Q: The target is a putative replication termination protein from Jenstvirus jenst, and the binder is a nanobody.

Target sequence: MMKRNNRERNFLTKQRAFLKVYLITKIKKGRSYGLQLARELADEFIRDGFVPTSAEVYRSLDELVEQGIVSRHTQLQEGTEKKPIIIYKISDLHRADSYLQLVQQDLKRSQRLIEKALKDNFHK

Starting nanobody: QVQLQESGGGLVQAGSSLRLACAATGSIDSLLKMGWYRQAPGKQRGMVAIIFDDGDTDYADSVKGRFTISRDNAKNTVYLQMNSLKPEDTATYYCHAVLEVILSGLSLAAEYWGQGTQVTVSS

Backbone model:
């Protein structure tokens, strides 16, 4: 059985890069937990059909770690049972900002192409 | 508390096959992903294969087409079928699991590692 896609088209914007921008931005602002990030993104974008699976979120986080943009740590939480919780932090702010700038250029290009298609082929 | 137990490692000749197993015990109500990492002496631990809760898989380029990860949900066990083994596959193979846990009303991810099993592939 083939894996179901989220129905979003991959026409002009790579969904993985779009997801990574939000992950980087939220981690820069102090979010540390992958499942909280996934829930926040789903809540924010479900109306637009962008609902990343937990697999997609964790794959993207792993890639950001591999790229040296984000670091992954295991932290024992206090309580009656200490659990080894995964947390994420920005590893290299310069690499993070460079990646964001690269994707910004791609997003602007996609925006121009979408706007042209709408203007040329659709009215009103 | 979650525990991971690897089995199936050993010494084999190049071209041979091995099958690793990793059984998870303990409270694994919400398993998000399981997989295999490997580490050769002097190298960093690297991803080999991952299977996610939705059944999707991911493989390191160096093992694609030769290794297959699979999961038996009833036994909470993942397997790594390693075919056409090469000397460069020699490493300690570690099982890895990520689970959803609820702490103070928050849904968080916890990770667990096995102790490792040695795979040695001779020329």
């Amino acid at each position: 059985m083939m894996k179901r896609n989220n129905r979003e088209r991959n026409f002009l914007t790579k969904q993985r890069a779009f997801l990574k921008v939000y992950l980087i931005t939220k981690i820069k602002k102090g979010r540390s937990y992958g499942l909280q990030l996934a829930r926040e993104l789903a809540d924010e974008f479900i109306r637009d059909g962008f609902v990343p699976t937990s697999a997609e979120v964790y794959r993207s986080l792993d890639e950001l770690v591999e790229q040296g943009i984000v670091s992954r740590h295991t932290q024992l939480q206090e309580g009656t049972e200490k659990k080894p919780i995964i947390i994420y932090k920005i590893s290299d702010l310069h690499r993070a900002d460079s990646y964001l700038q690269l994707v910004q250029q791609d997003l602007k290009r996609s925006q121009r192409l979408i706007e042209k298609a709408l203007k040329d082929n659709f009215h009103k | 508390q979650v525990q991971l137990q690897e089995s199936g490692g050993g010494l084999v000749q190049a071209g041979s096959s091995l099958r690793l197993a990793c059984a998870a015990t303990g409270s694994i109500d919400s398993l998000l992903k399981m997989g295999w990492y490997r580490q050769a002496p002097g190298k960093q631990r690297g991803m080999v294969a991952i299977i996610f809760d939705d059944g999707d898989t991911d493989y390191a380029d160096s093992v694609k087409g030769r290794f297959t990860i699979s999961r038996d949900n009833a036994k909470n066990t993942v397997y790594l079928q390693m075919n056409s083994l090469k000397p460069e596959d020699t490493a300690t193979y570690y099982c890895h699991a990520v689970l959803e846990v609820i702490l103070s009303g928050l849904s968080l991810a916890a990770e667990y590692w096995g102790q490792g099993t040695q795979v040695t592939v001779s020329s």

Where on the target does it sit?

A: It covers a helical surface including Leu35, Tyr58, Arg59 and Asp62, along with strands carrying Arg72, Thr74 and Pro84 to Ile86. The nanobody's CDR1 and CDR2 loops face the helices, while CDR3 pairs its backbone with a target strand. Numbering is sequential along each chain. All structures and binding changes come from a model's predictions of the interface, not from measurement.

Q: What does H96E do in CDR3?

A: The variant is predicted to bind much more tightly and becomes the running best. His96 only grazes the target's Arg72, whereas Glu96 forms a salt bridge with it. The binder's Leu103 and Ser107 also gain packing, but the new charge pair is the likeliest explanation.

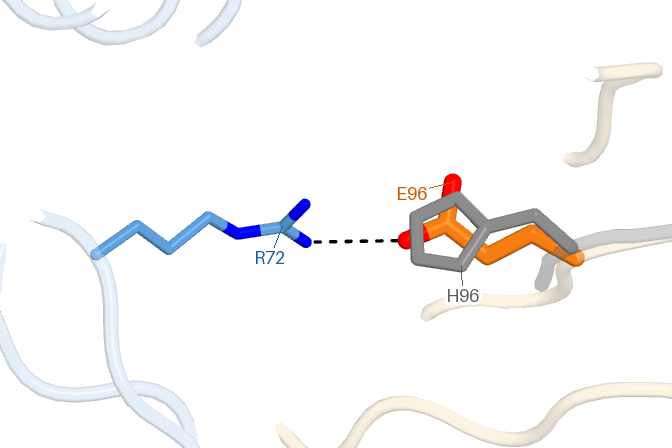
H96E beside target Arg72, with the old side chain gray, the new one orange and target residues blue. The close-ups each come from a single predicted structure, whose polar contacts are dashed; the text goes by what most predictions agree on, which may be fewer bonds.

Q: What about D53S/S107R/L108N, across CDR2 and CDR3?

A: Computed binding drops sharply, so these are not kept. Arg107 still meets target Leu35 but lacks serine's hydrogen bonds to target Gln36 and Arg39. Polar Asn108 gives up leucine's contact with target Tyr33, while position 53 stays peripheral. The binder's Glu100 also loses its salt bridge to Arg39. The CDR3 losses look costly, though no substitution is isolated.

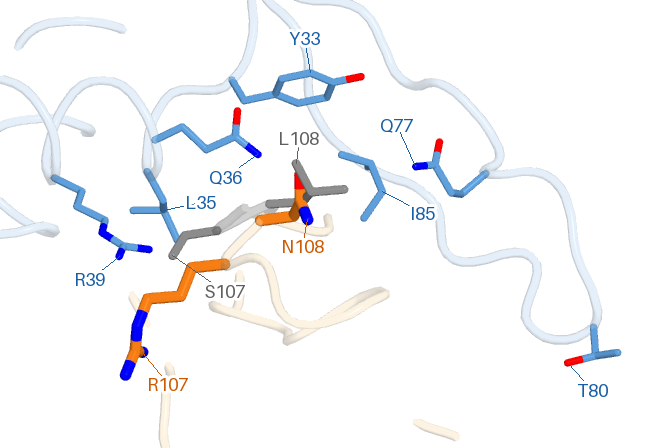
S107R/L108N with target Tyr33, Leu35, Gln36, Arg39 and Ile85.

Q: How does F52Y in CDR2 fare?

A: It ranks lower than the running best and is set aside. Tyrosine keeps the ring's contacts with target Tyr58 and Arg59 and adds a hydrogen bond to Asp62, but leaves Ala55. The binder's Leu103, Leu106 and Ser107 also lose packing, which may outweigh the new bond here.

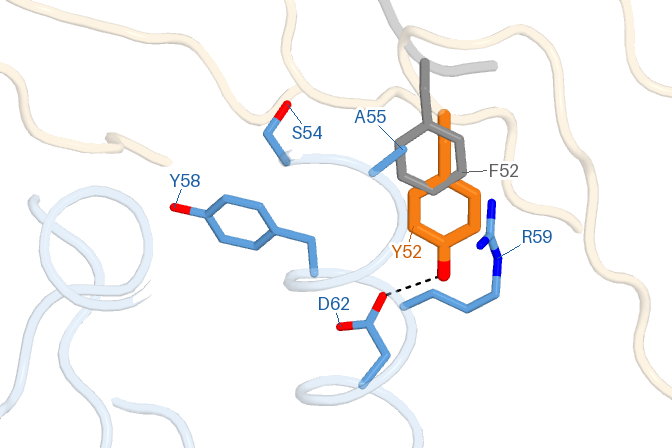
F52Y with target Ala55, Tyr58, Arg59 and Asp62.

Q: And D58L, in the same loop?

A: Computed binding goes up, and the substitution is carried forward. The binder's Asp58 forms a salt bridge with target Arg59, while Leu58 instead lies against target Asp62 and Glu63. The binder's Ile50 now reaches Asp62 too, and its framework residues Met47 and Tyr37 meet target Glu66 and Arg72, respectively. Removing a negative charge near this acidic patch plausibly lets the surfaces settle closer.

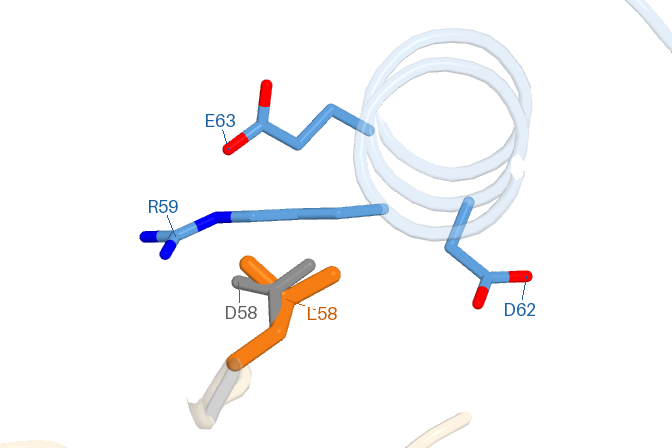
D58L with target Arg59, Asp62 and Glu63, the old binder laid onto the new pose.

Q: What happens with F52A/E96H/E111D, in CDR2 and CDR3?

A: This variant is predicted to bind more weakly and is dropped. Ala52 lacks the ring that rests on target Tyr58 and Arg59. His96 and the shorter Asp111 both lose salt bridges to target Arg72, although Asp111 still hydrogen-bonds to target Thr74. Any of these losses could contribute.

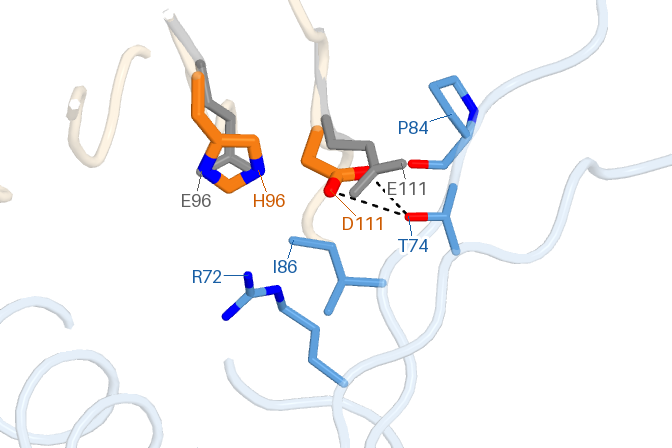
E96H/E111D with target Arg72, Thr74, Pro84 and Ile86.

Q: What about V101W/L108V/E111L, all in CDR3?

A: It scores below the running best, which stands. Trp101 and Val108 keep their predecessors' partners. Leu111 retains the backbone bond to target Pro84, but a hydrocarbon side chain cannot reproduce glutamate's salt bridge to Arg72 or hydrogen bond to Thr74. The binder's Tyr37 also loses its bond to Arg72. These polar losses are a plausible cause, though the other substitutions may matter.

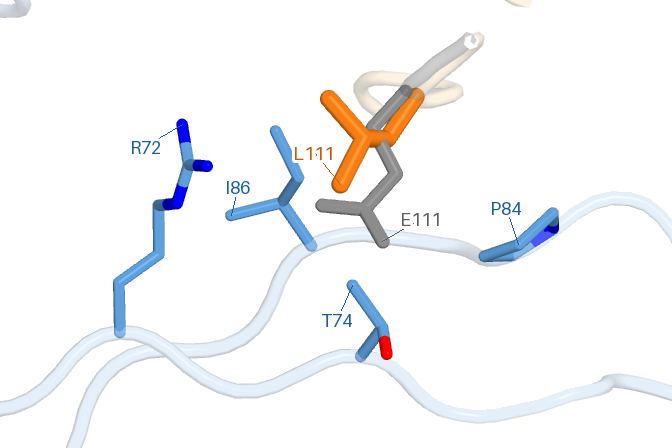
E111L with target Arg72, Thr74, Pro84 and Ile86.

Q: How does A109L in CDR3 compare?

A: It ranks far lower, so alanine stays. Both residues touch target Tyr58 and bond through the backbone to Ile86. Leucine adds packing against target Leu35 and Ile86, but the binder's Leu32 loses Leu35 and its Glu111 loses packing on target Pro84. The larger side chain may crowd its neighbours.

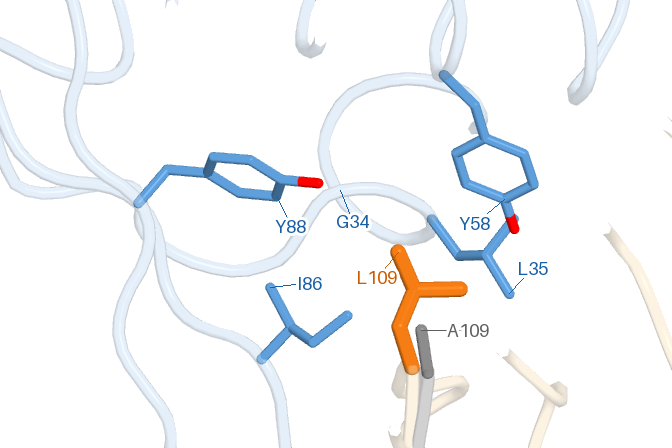
A109L with target Leu35, Tyr58 and Ile86.

Q: And L106S, also in CDR3?

A: Computed binding is about the same, and the running best is retained. Leu106 only brushes target Gln36, and serine finds no lasting partner. The backbone bond from binder Ser107 to Gln36 also disappears, suggesting that neither contact matters much here.

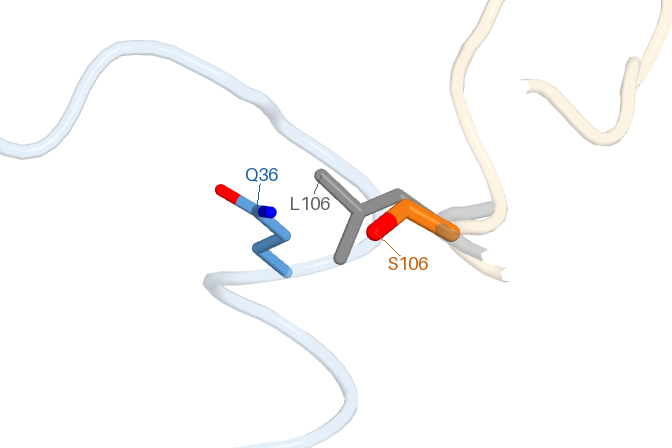
L106S near target Gln36.

Q: What does K33N do in CDR1?

A: Predicted binding is much weaker, so it is not adopted. Lys33 forms a salt bridge with target Asp62, despite lying near the like charge of target Arg72. Asn33 loses that bridge and hardly reaches target Tyr58, and the nanobody shifts position. A short polar side chain seems to offer nothing in exchange.

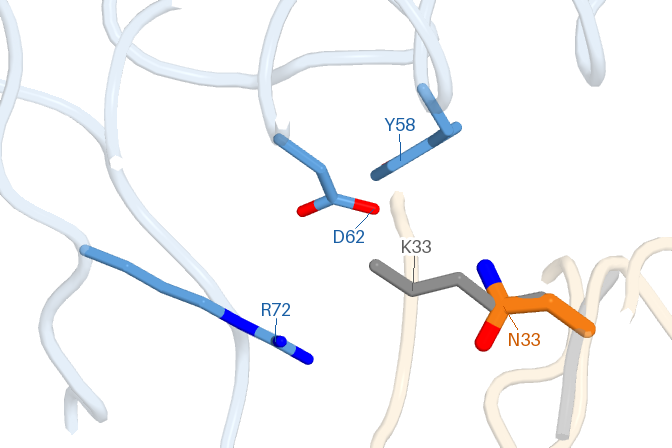
K33N with target Tyr58, Asp62 and Arg72.

Q: What about L32V/D56L/A109L, one in each CDR?

A: The variant scores far below the running best and is discarded. The shorter Val32 keeps target Tyr58 but loses Leu35. Leu56 trades a salt bridge with target Arg59 for contact with the target's Ala55 and Glu56, and Leu109 again reaches target Leu35 and Ile86. Since A109L alone is already costly, the effect of the other two is unclear.

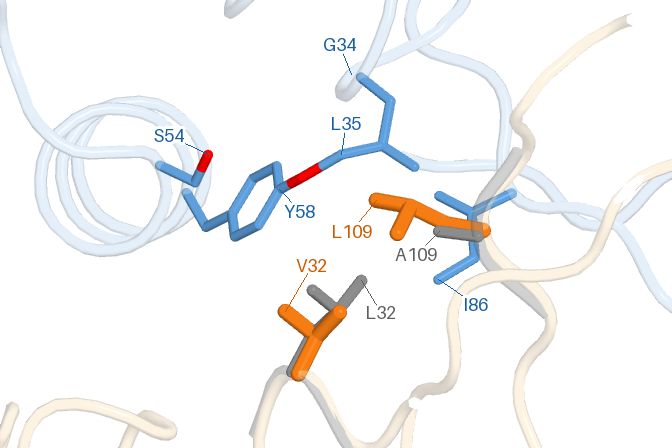
L32V/A109L with target Leu35, Tyr58 and Ile86.

Q: How does F52L/D54R/V101P, in CDR2 and CDR3, turn out?

A: Computed binding falls steeply, and none is kept. In the running best, Phe52 rests on target Tyr58 and Arg59, Asp54 on target Ala55, and Val101 on target Lys83. The variant cannot be placed reliably, so its contacts cannot explain the result.

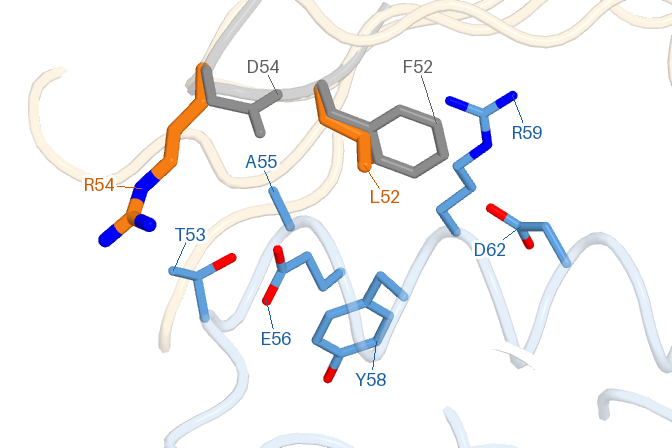
F52L/D54R with target Ala55, Tyr58 and Arg59, the variant laid onto the earlier design's pose.

Q: And K33F/F52Y/L103I, spanning the three CDRs?

A: It is predicted to bind more tightly and becomes the running best. Phe33 gives up the salt bridge to target Asp62, but packs against target Tyr58 and removes a positive charge near Arg72. Tyr52 hydrogen-bonds to Asp62 and adds contact with target Ala55, while Ile103 keeps leucine's partners. Because F52Y alone ranks lower in an earlier design, its hydroxyl may pay off only once lysine vacates Asp62, though no variant isolates this.

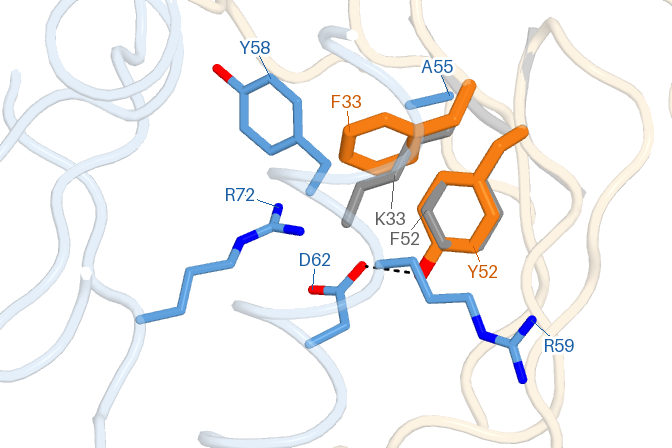
K33F/F52Y with target Ala55, Tyr58, Arg59, Asp62 and Arg72.

Q: What does L58D do in CDR2 now?

A: It ranks far lower, so leucine remains. Aspartate regains its salt bridge to target Arg59 but leaves Asp62 and Glu63, and the binder's Met47, Ile50 and Asp54 lose packing. This supports the inference that an uncharged side chain suits the acidic patch.

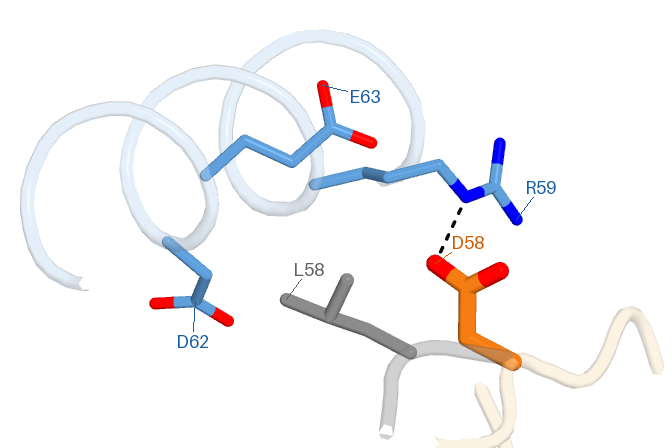
L58D with target Arg59, Asp62 and Glu63.

Q: What about A109W in CDR3?

A: Computed binding goes down, and alanine is kept. Tryptophan preserves the backbone bond to target Ile86 and spreads across the target's Leu35, Tyr58, Leu61, Tyr88 and their neighbours. However, the binder's Leu32 loses both Leu35 and Tyr58. As with leucine, added bulk appears to displace existing packing.

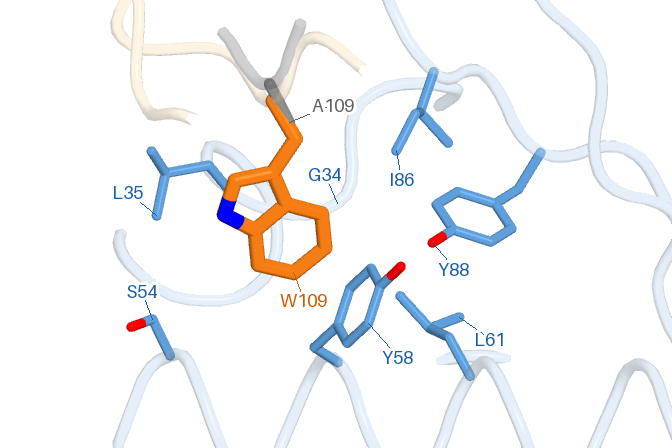
A109W with target Leu35, Tyr58, Leu61, Ile86 and Tyr88.

Q: How does F33L in CDR1 fare?

A: It scores about level with the running best, which keeps Phe33. Leucine also lies against target Tyr58, a contact that binder Leu32 loses and Ala109 gains. Hydrophobic packing at position 33 seems sufficient without an aromatic ring.

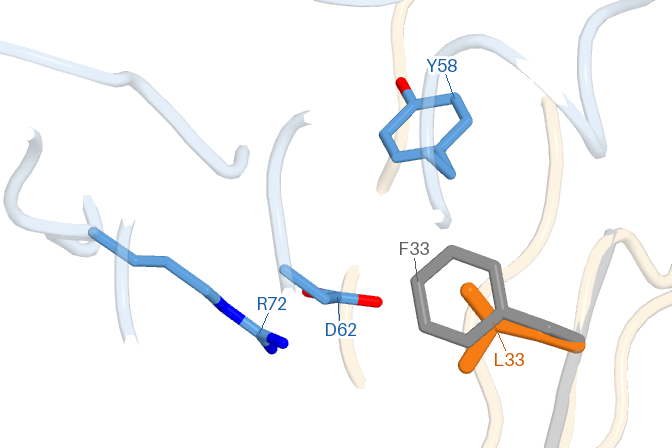
F33L with target Tyr58, Asp62 and Arg72.

Q: And D53G in CDR2?

A: Predicted binding is essentially unchanged, and Asp53 stays. Aspartate only skims target Ser54 and Ala55, and glycine skims Ala55, so there is apparently little to lose.

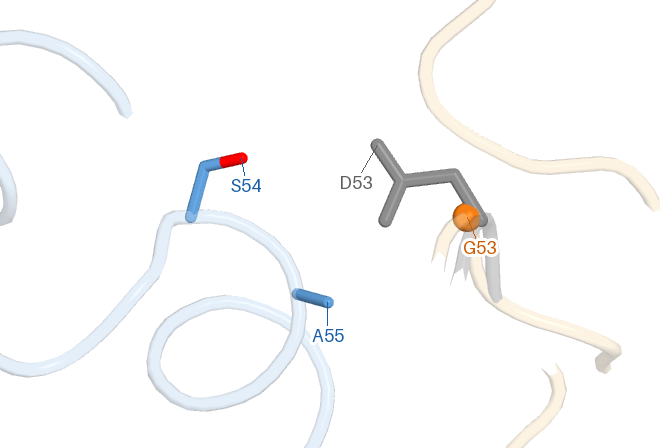
D53G near target Ser54 and Ala55.

Q: Which design is best overall?

A: The one carrying K33F/F52Y/D58L/H96E/L103I. It is predicted to bind much more tightly than the starting nanobody, with a confidently modelled interface.

Its sequence: QVQLQESGGGLVQAGSSLRLACAATGSIDSLLFMGWYRQAPGKQRGMVAIIYDDGDTLYADSVKGRFTISRDNAKNTVYLQMNSLKPEDTATYYCEAVLEVIISGLSLAAEYWGQGTQVTVSS

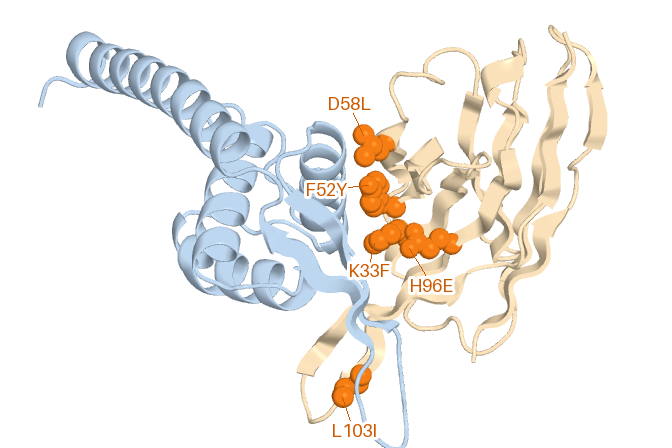
The whole final complex, with the target pale blue, the binder pale orange and side chains that differ from the start as orange spheres.

Q: What does this target want from a binder?

A: Along the strands, the predictions favor glutamates at binder positions 96 and 111 to pair with target Arg72, with backbone bonds from positions 109 and 111 to target Ile86 and Pro84. The binder's hydrophobic Ile103 and Leu108 cover target Ile85.

On the helices, they favor leucine over aspartate at binder position 58, beside target Asp62 and Glu63. Target Tyr58 takes phenylalanine or leucine at binder position 33, in combination with a Tyr52 that bonds to target Asp62. The best design also keeps Leu32 against target Leu35 and Asp56 paired with target Arg59. Binder positions 53 and 106 appear tolerant.

The predictions disfavor bulk in place of Ala109, a short polar residue at 33, and combinations that strip target Arg72 of its acidic partners. An added contact seems worthwhile only when it costs the surrounding interface little.